Editing a minibinder against a bacterial MarR family transcriptional regulator

Target sequence: MLNLFVAAARVRRKIEKVCGEYDLQFSHYNVLRILRGVHPDGHPRREIMERMLDPSPDVTRLIDKLADRGIVRRSESPEDRRVTIHTITDQGLRLLEEMDPEIQAVHHWFDGRVSDRDLQHLSRICEGIYADYEVND

Starting binder, 78 residues: SREEDERRLEEAESLAEQIQVLLRKNDPADFAELERLLDKAFSILSGVENPKSKDYIDMYFLIKDKQNFFLFQVLKAQ

This is the structural model for those sequences.
Amino acid sequence: MLNLFVAAARVRRKIEKVCGEYDLQFSHYNVLRILRGVHPDGHPRREIMERMLDPSPDVTRLIDKLADRGIVRRSESPEDRRVTIHTITDQGLRLLEEMDPEIQAVHHWFDGRVSDRDLQHLSRICEGIYADYEVND
Amino acid sequence: SREEDERRLEEAESLAEQIQVLLRKNDPADFAELERLLDKAFSILSGVENPKSKDYIDMYFLIKDKQNFFLFQVLKAQ
């Protein structure tokens, strides 16, 4: 258990360093990746919350900061005008593209420490941990 | 060659567009096709001769993020 927390913290710290170079927190980066995954569409706030790696009570504040920078935009849902849809902007996509090579370097660092066989075992172990939970991962 | 890599990346982009259409539908009947399209996209990317190029890295992460969204759809359907 403790080893899992330490390993995850080390990977996260490496990613946080990259995020800091672009004036982002890890949670901002996570939101941008979630929105790129559905680009050119977007998500209402609840869908973003459900997909975040680190559950945050301040998802609205996180999104506000991204919108103020012009890397996320808001629009009304065509199906329900009371629902706000959040979409990554072209500026947000370009920001992620600038970060991607540095994130890939973190992946290479991780892969250099863990064999392919051990990665497969690790993936199965992690999936077993959250298989019965619709959990905030 | 550079020209072959450009064709591979264009094909991967076309697959990403097809994947997005099916992701938007959010229909479990399409999950097998989504898996096939994602597997094909990563197979094409594995053939790229210069995987350090910016165009490759951009395409890889775009498709990876769509794969992550797909995996979440599968979890929600269970």

The site on the regulator included a helical stretch bearing R33, R36, G37 and V38, the loop from H39 to D41, the charged pair E50 and R51, and a helical surface running from E97 to H107. The starting binder met it mainly through helix 3, while Q20 and R24 on its helix 1 reached the target's loop.

Every structure and outcome here was a computed prediction, and none was measured in a laboratory. Each candidate was made from, and compared with, the best design up to that point, called the parent.

Candidate 1. For the F61R variant, the predicted binding affinity declined. The parent's F61 lay against target R33, D100, I103, Q104 and H107, whereas the variant could not be placed reliably. Arginine might in principle have paired with target D100, but its flexible, charged side chain was probably a poor substitute for a flat ring.

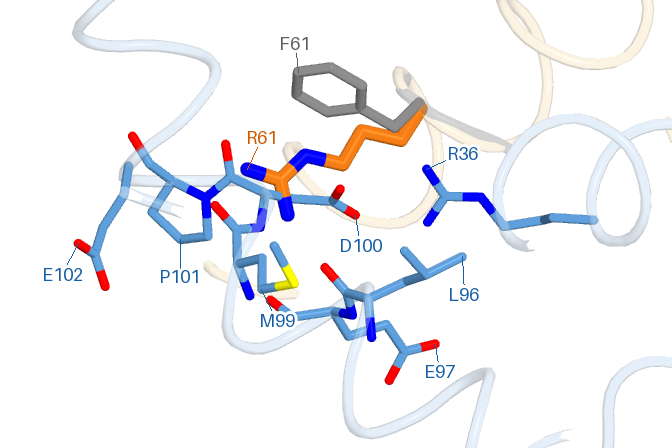
F61R, overlaid on the parent's pose, with the old side chain in gray, the new one in orange and target residues including R36, E97 and D100 in blue. Only one of the repeated predictions is pictured each time, with dashes for its possible hydrogen bonds; the text goes by what most predictions agree on, which may be fewer bonds.

Candidate 2. After F61G, the computed affinity for the target was lower. Glycine removed the side chain that had spanned target R33 and the surface from D100 to H107, and no dependable binding position emerged. Lost packing and a more flexible helix could both have contributed.

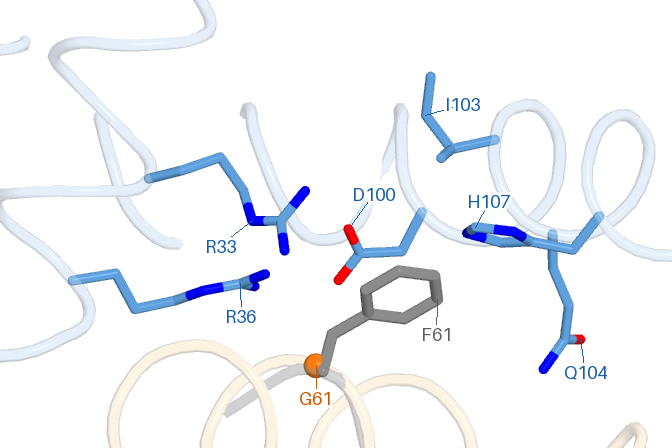
F61G with target R33, D100, I103, Q104 and H107.

Candidate 3. For the F61T variant, the interface was predicted to bind worse. Once again the ring's contacts gave way to an uncertain placement. Threonine is small and branches close to the backbone, so it probably could not cover the same patch.

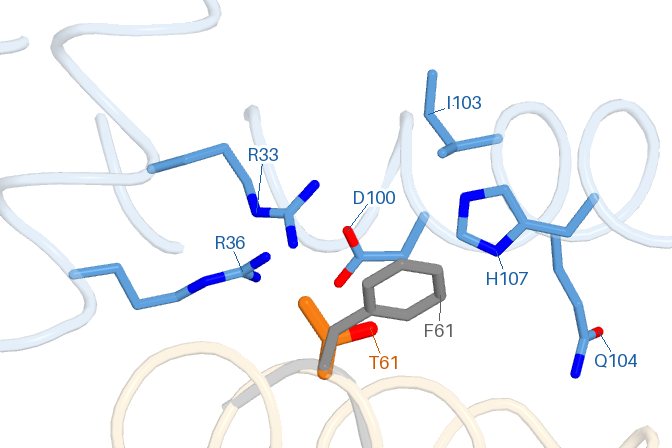
F61T, overlaid on the parent's pose, with target R33, D100, Q104 and H107.

Candidate 4. The sequence containing F61Y+L75R was predicted to bind the target far more tightly. Y61 kept an aromatic ring against target D100, Q104 and H107 and added a hydrogen bond to H107, though contact with R33 and I103 lapsed. Binder position 75 made no lasting contact before or after. Elsewhere, binder K76 no longer sat close to the similarly charged target R51. Neither edit could be credited alone, and both passed into the new parent.

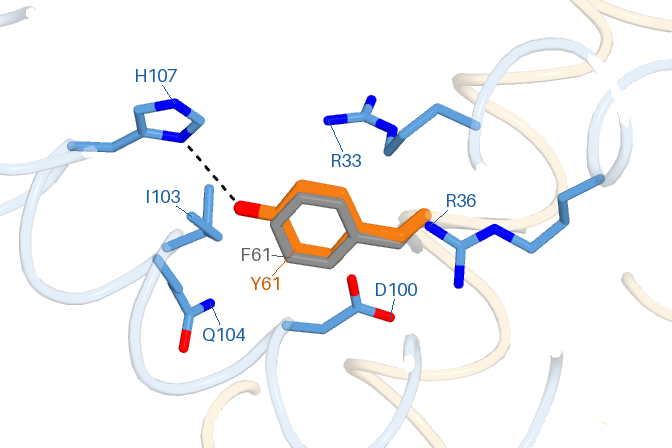
F61Y with target R33, D100, I103, Q104 and H107.

Candidate 5. For the F69V variant, the modelled affinity improved. In the parent, F69 rested against target V38, H43 and R51, while V69 settled against G37 and V38. A compact nonpolar group may have fitted better beside the backbone exposed at target G37. This candidate became the parent.

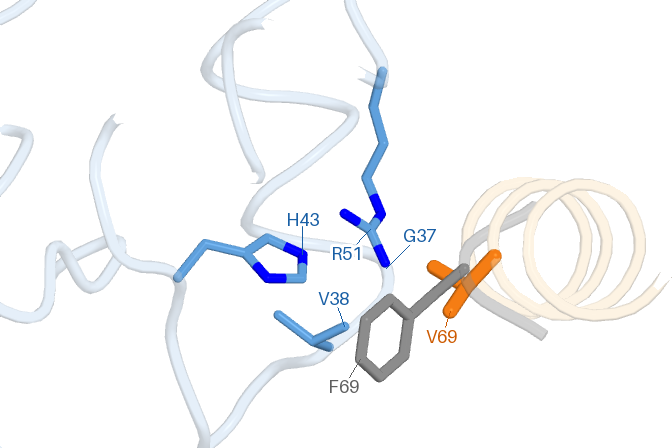
F69V with target G37, V38, H43 and R51.

Candidate 6. After K76Y, the expected affinity was lower. Binder K76 had formed a salt bridge with target E50, and tyrosine found no steady partner. Losing that charge pair was the likely cost, and K76 stayed.

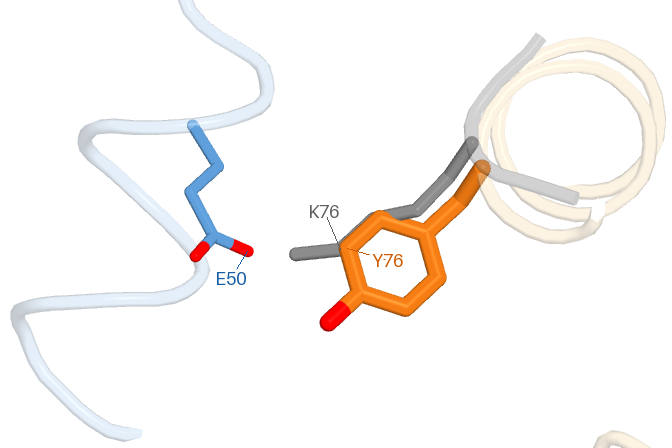
K76Y with target E50.

Candidate 7. For the P51T variant, the modelled interface bound about as well as before. Proline and threonine at this binder loop position each only grazed target Q104, so there was apparently little to gain or lose. The edit was not kept.

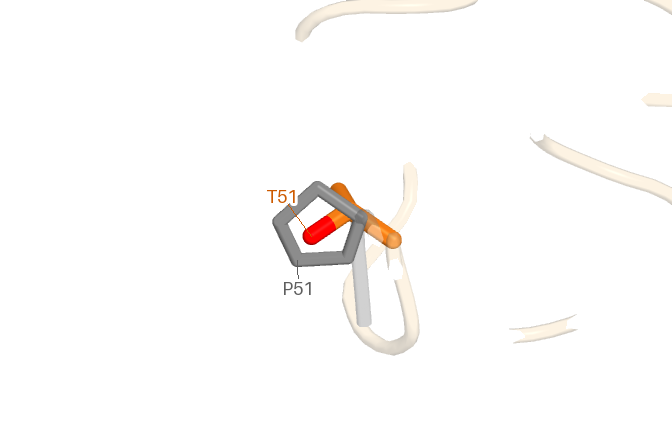
P51T, with no target residue near enough to be drawn.

Candidate 8. The sequence containing Q20H+K54I was predicted to bind far more loosely. Binder Q20 had hydrogen bonded to target D41 and the backbone of V38, and binder K54 had formed a salt bridge with target E97. The variant had no trustworthy placement. Histidine may have missed glutamine's bonding geometry, and isoleucine could not supply a charge, but their effects could not be separated.

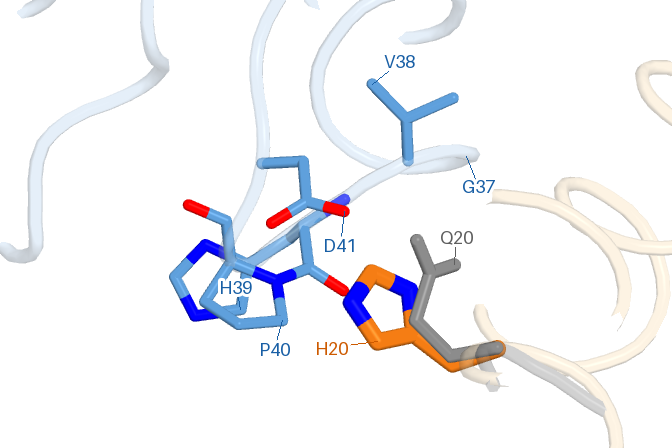
Q20H, overlaid on the parent's pose, with target G37 through D41.

Candidate 9. For the F72Y variant, the predicted affinity held roughly steady. Binder F72 had leaned on target E50 and R51, while Y72 stayed against R51 and hydrogen bonded to E50. An exposed hydrogen bond competes with water, which may explain why this one added little. The parent kept F72.

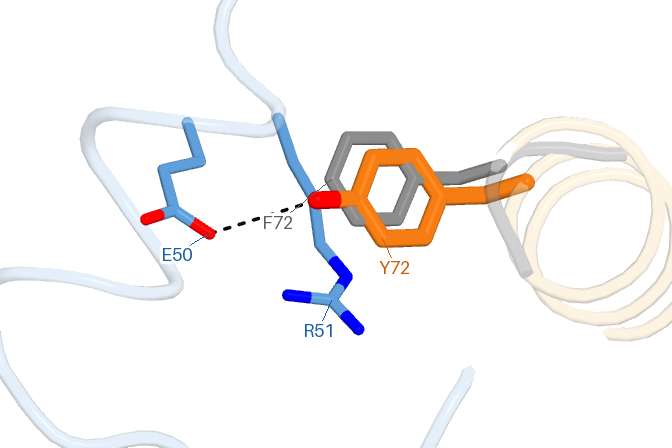
F72Y with target E50 and R51.

Candidate 10. After P51Y+L62N, the computed affinity was far lower. Binder Y51 gained a backbone hydrogen bond to target Q104, but N62 only brushed target R36, where L62 had packed. Binder K66 also lost its packing against target G37 and its hydrogen bonds to the backbone of G37 and H39. These losses plausibly outweighed the new bond, although neither edit was tested alone.

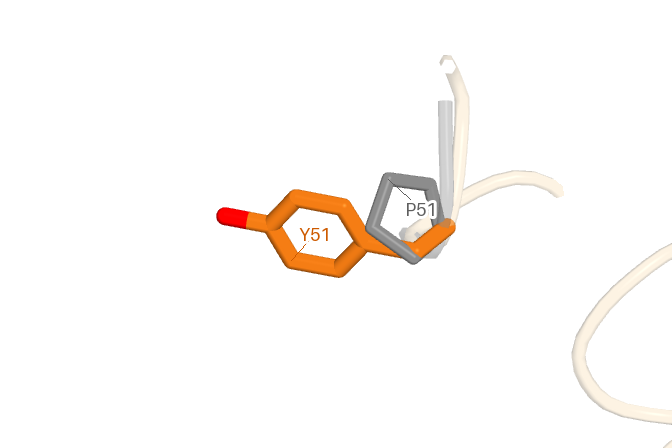
P51Y, with no target residue within drawing distance.

Candidate 11. For the K64Q+K66N variant, the interface was predicted to bind far worse. Binder K64 had made only glancing contact with target R33, whereas K66 had hydrogen bonded to the backbone of target G37 and H39. The variant's position on the target was uncertain. Asparagine's shorter reach was a plausible cause, but both edits removed a positive charge and either could have mattered.

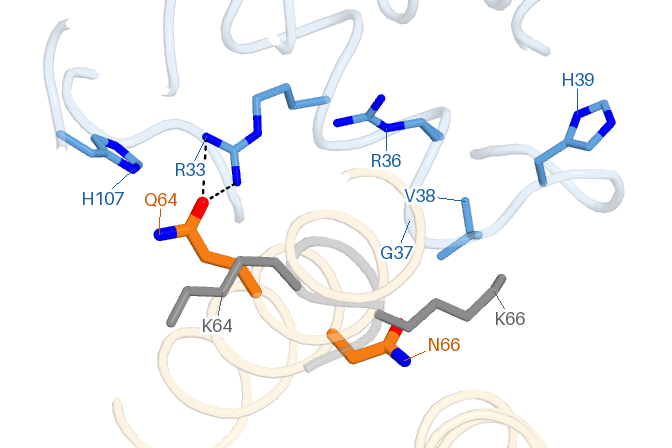
K64Q+K66N with target R33, R36, G37, V38 and H39.

Candidate 12. The sequence containing I57L+Y61G bound far more loosely in the prediction. L57 retained isoleucine's contacts with target P101 and Q104 but lost D100. G61 scarcely reached target R36 and D100, giving up tyrosine's packing and its hydrogen bond to target H107. Removing the ring probably hurt, as in candidate 2, though I57L may have added to the loss.

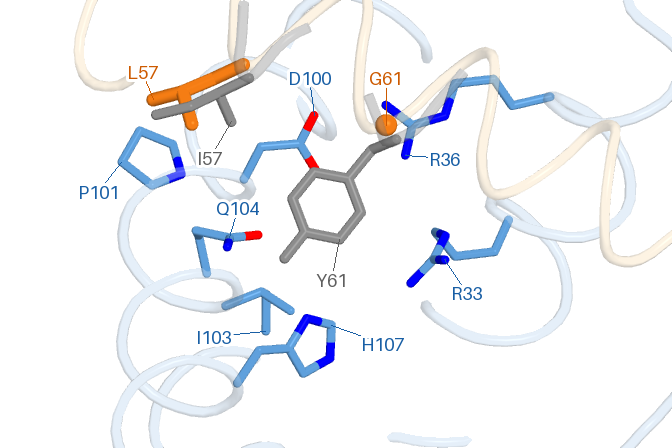
I57L+Y61G with target R36, D100, P101, Q104 and H107.

Candidate 13. For the D65E variant, the predicted affinity declined sharply. Binder D65 had formed salt bridges with target R33 and R36, and the variant could not be positioned with confidence. Glutamate kept the charge but added a methylene group, suggesting that side chain length mattered here.

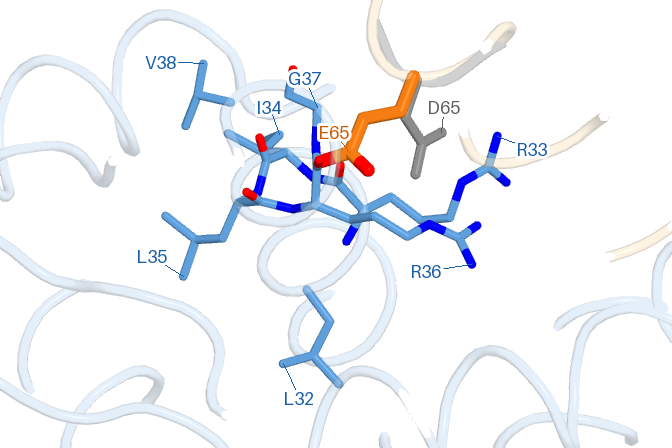
D65E, overlaid on the parent's pose, with target residues including R33 and R36.

Candidate 14. After D65W, the modelled affinity was far lower. Tryptophan put a bulky neutral ring where aspartate had paired with target R33 and R36, and no reliable arrangement was found. Both size and charge were probably unsuitable.

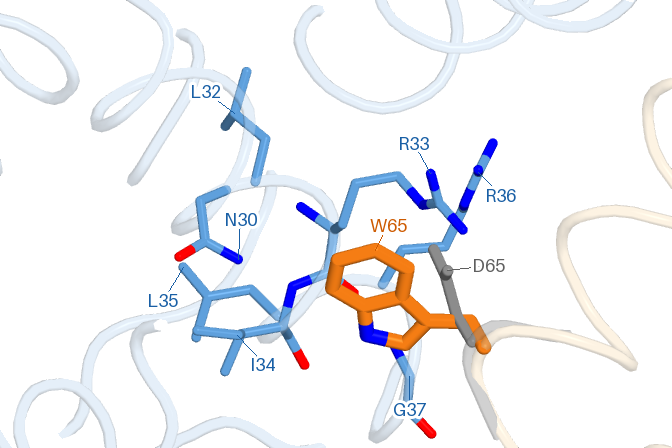
D65W, overlaid on the parent's pose, with target residues including R33, R36 and G37.

Candidate 15. For the Y61F variant, the interface was expected to bind much the same. Phenylalanine lost the hydrogen bond to target H107 but regained contact with R33 and I103. The ring therefore seemed to matter more than the hydroxyl, which cautioned against crediting that bond for the gain in candidate 4. The parent kept Y61.

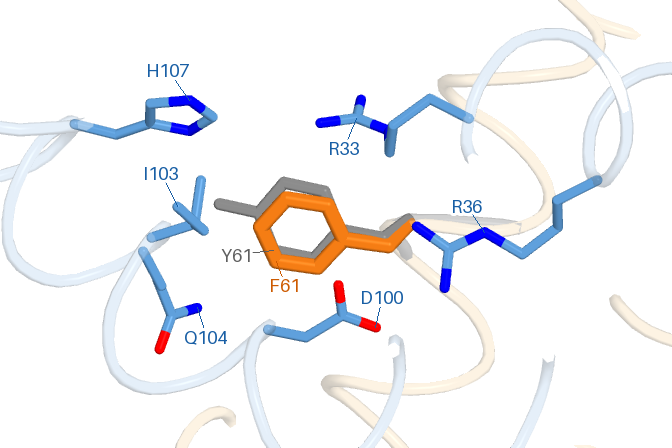
Y61F with target R33, D100, I103, Q104 and H107.

Candidate 16. The sequence containing D65N was predicted to bind far more loosely. Asparagine was close to aspartate in size but could not form its salt bridges with target R33 and R36, and the placement was again doubtful. Together, the edits at binder position 65 implied a need for both a negative charge and a short side chain.

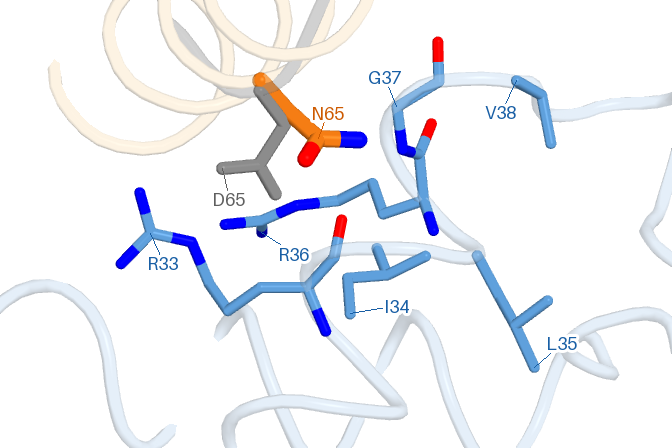
D65N, overlaid on the parent's pose, with target R33 through V38.

Candidate 17. For the D58N variant, the computed affinity improved. Binder D58 had held a negative charge near the acidic target residues E97 and D100. N58 still lay against E97, presumably without that repulsion, although binder K54 lost its salt bridge to the same residue. The swap that had been costly beside arginines was thus favored beside acids, and this candidate became the parent.

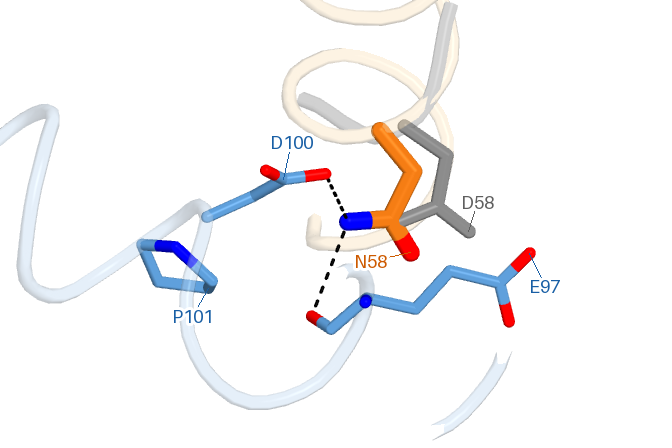
D58N with target E97, D100 and P101.

Candidate 18. After R75K, the predicted affinity was about the same. Binder R75 had skimmed target E134, while K75 rested against target D132. Either positive side chain seemed acceptable near this acidic stretch, and R75 stayed.

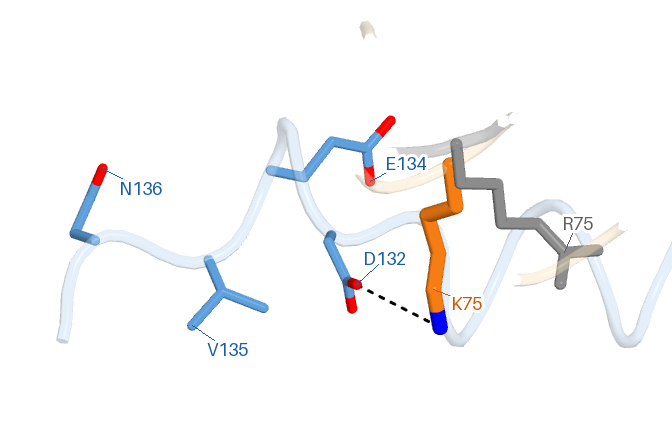
R75K with target D132, E134, V135 and N136.

Candidate 19. For the I57F variant, the modelled interface bound worse. Both side chains contacted target D100, P101 and Q104, and binder Y61 even gained a hydrogen bond to Q104. The contacts did not explain the decline, and I57 was retained.

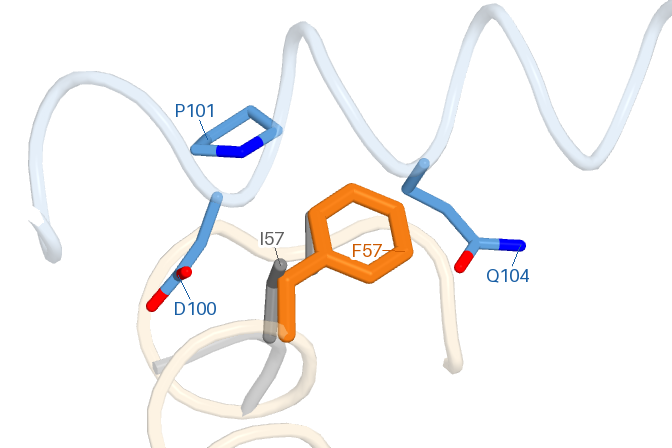
I57F with target D100, P101 and Q104.

The best design overall was candidate 17, which carried D58N+Y61 in the middle of its site, V69 and R75, or in full D58N+F61Y+F69V+L75R relative to the start. It was predicted to bind far better than the starting binder, and its interface was modelled with confidence.

Final sequence: SREEDERRLEEAESLAEQIQVLLRKNDPADFAELERLLDKAFSILSGVENPKSKDYINMYYLIKDKQNVFLFQVRKAQ

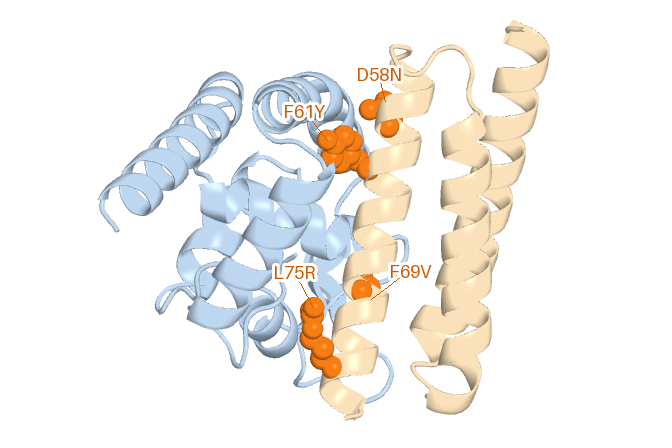
The whole final complex, with the target in pale blue, the binder in pale orange and the side chains that differ from the start as orange spheres.

The predictions favored a binder whose helix 3 carried an aromatic ring, tyrosine or phenylalanine, at position 61 against target D100, I103, Q104 and H107, and an aspartate at 65 to pair with target R33 and R36. Around these, they preferred neutral asparagine to aspartate at 58 beside target E97, compact valine to phenylalanine at 69 against target G37 and V38, and isoleucine to phenylalanine at 57. Either of the rings tried at binder position 72 suited target E50 and R51, and either positive residue served at 75.

The favored design also kept binder Q20 and K66 for hydrogen bonds to the target backbone from G37 to H39, L62 against target R36, and K54, finally paired with target E98, although these were edited only in pairs. Binder R24 formed a salt bridge with target D41 but was never varied. The predictions argued against losing the ring at binder position 61, changing the length or charge at 65, placing an acid opposite target E97 and D100, or trading binder K76 for tyrosine.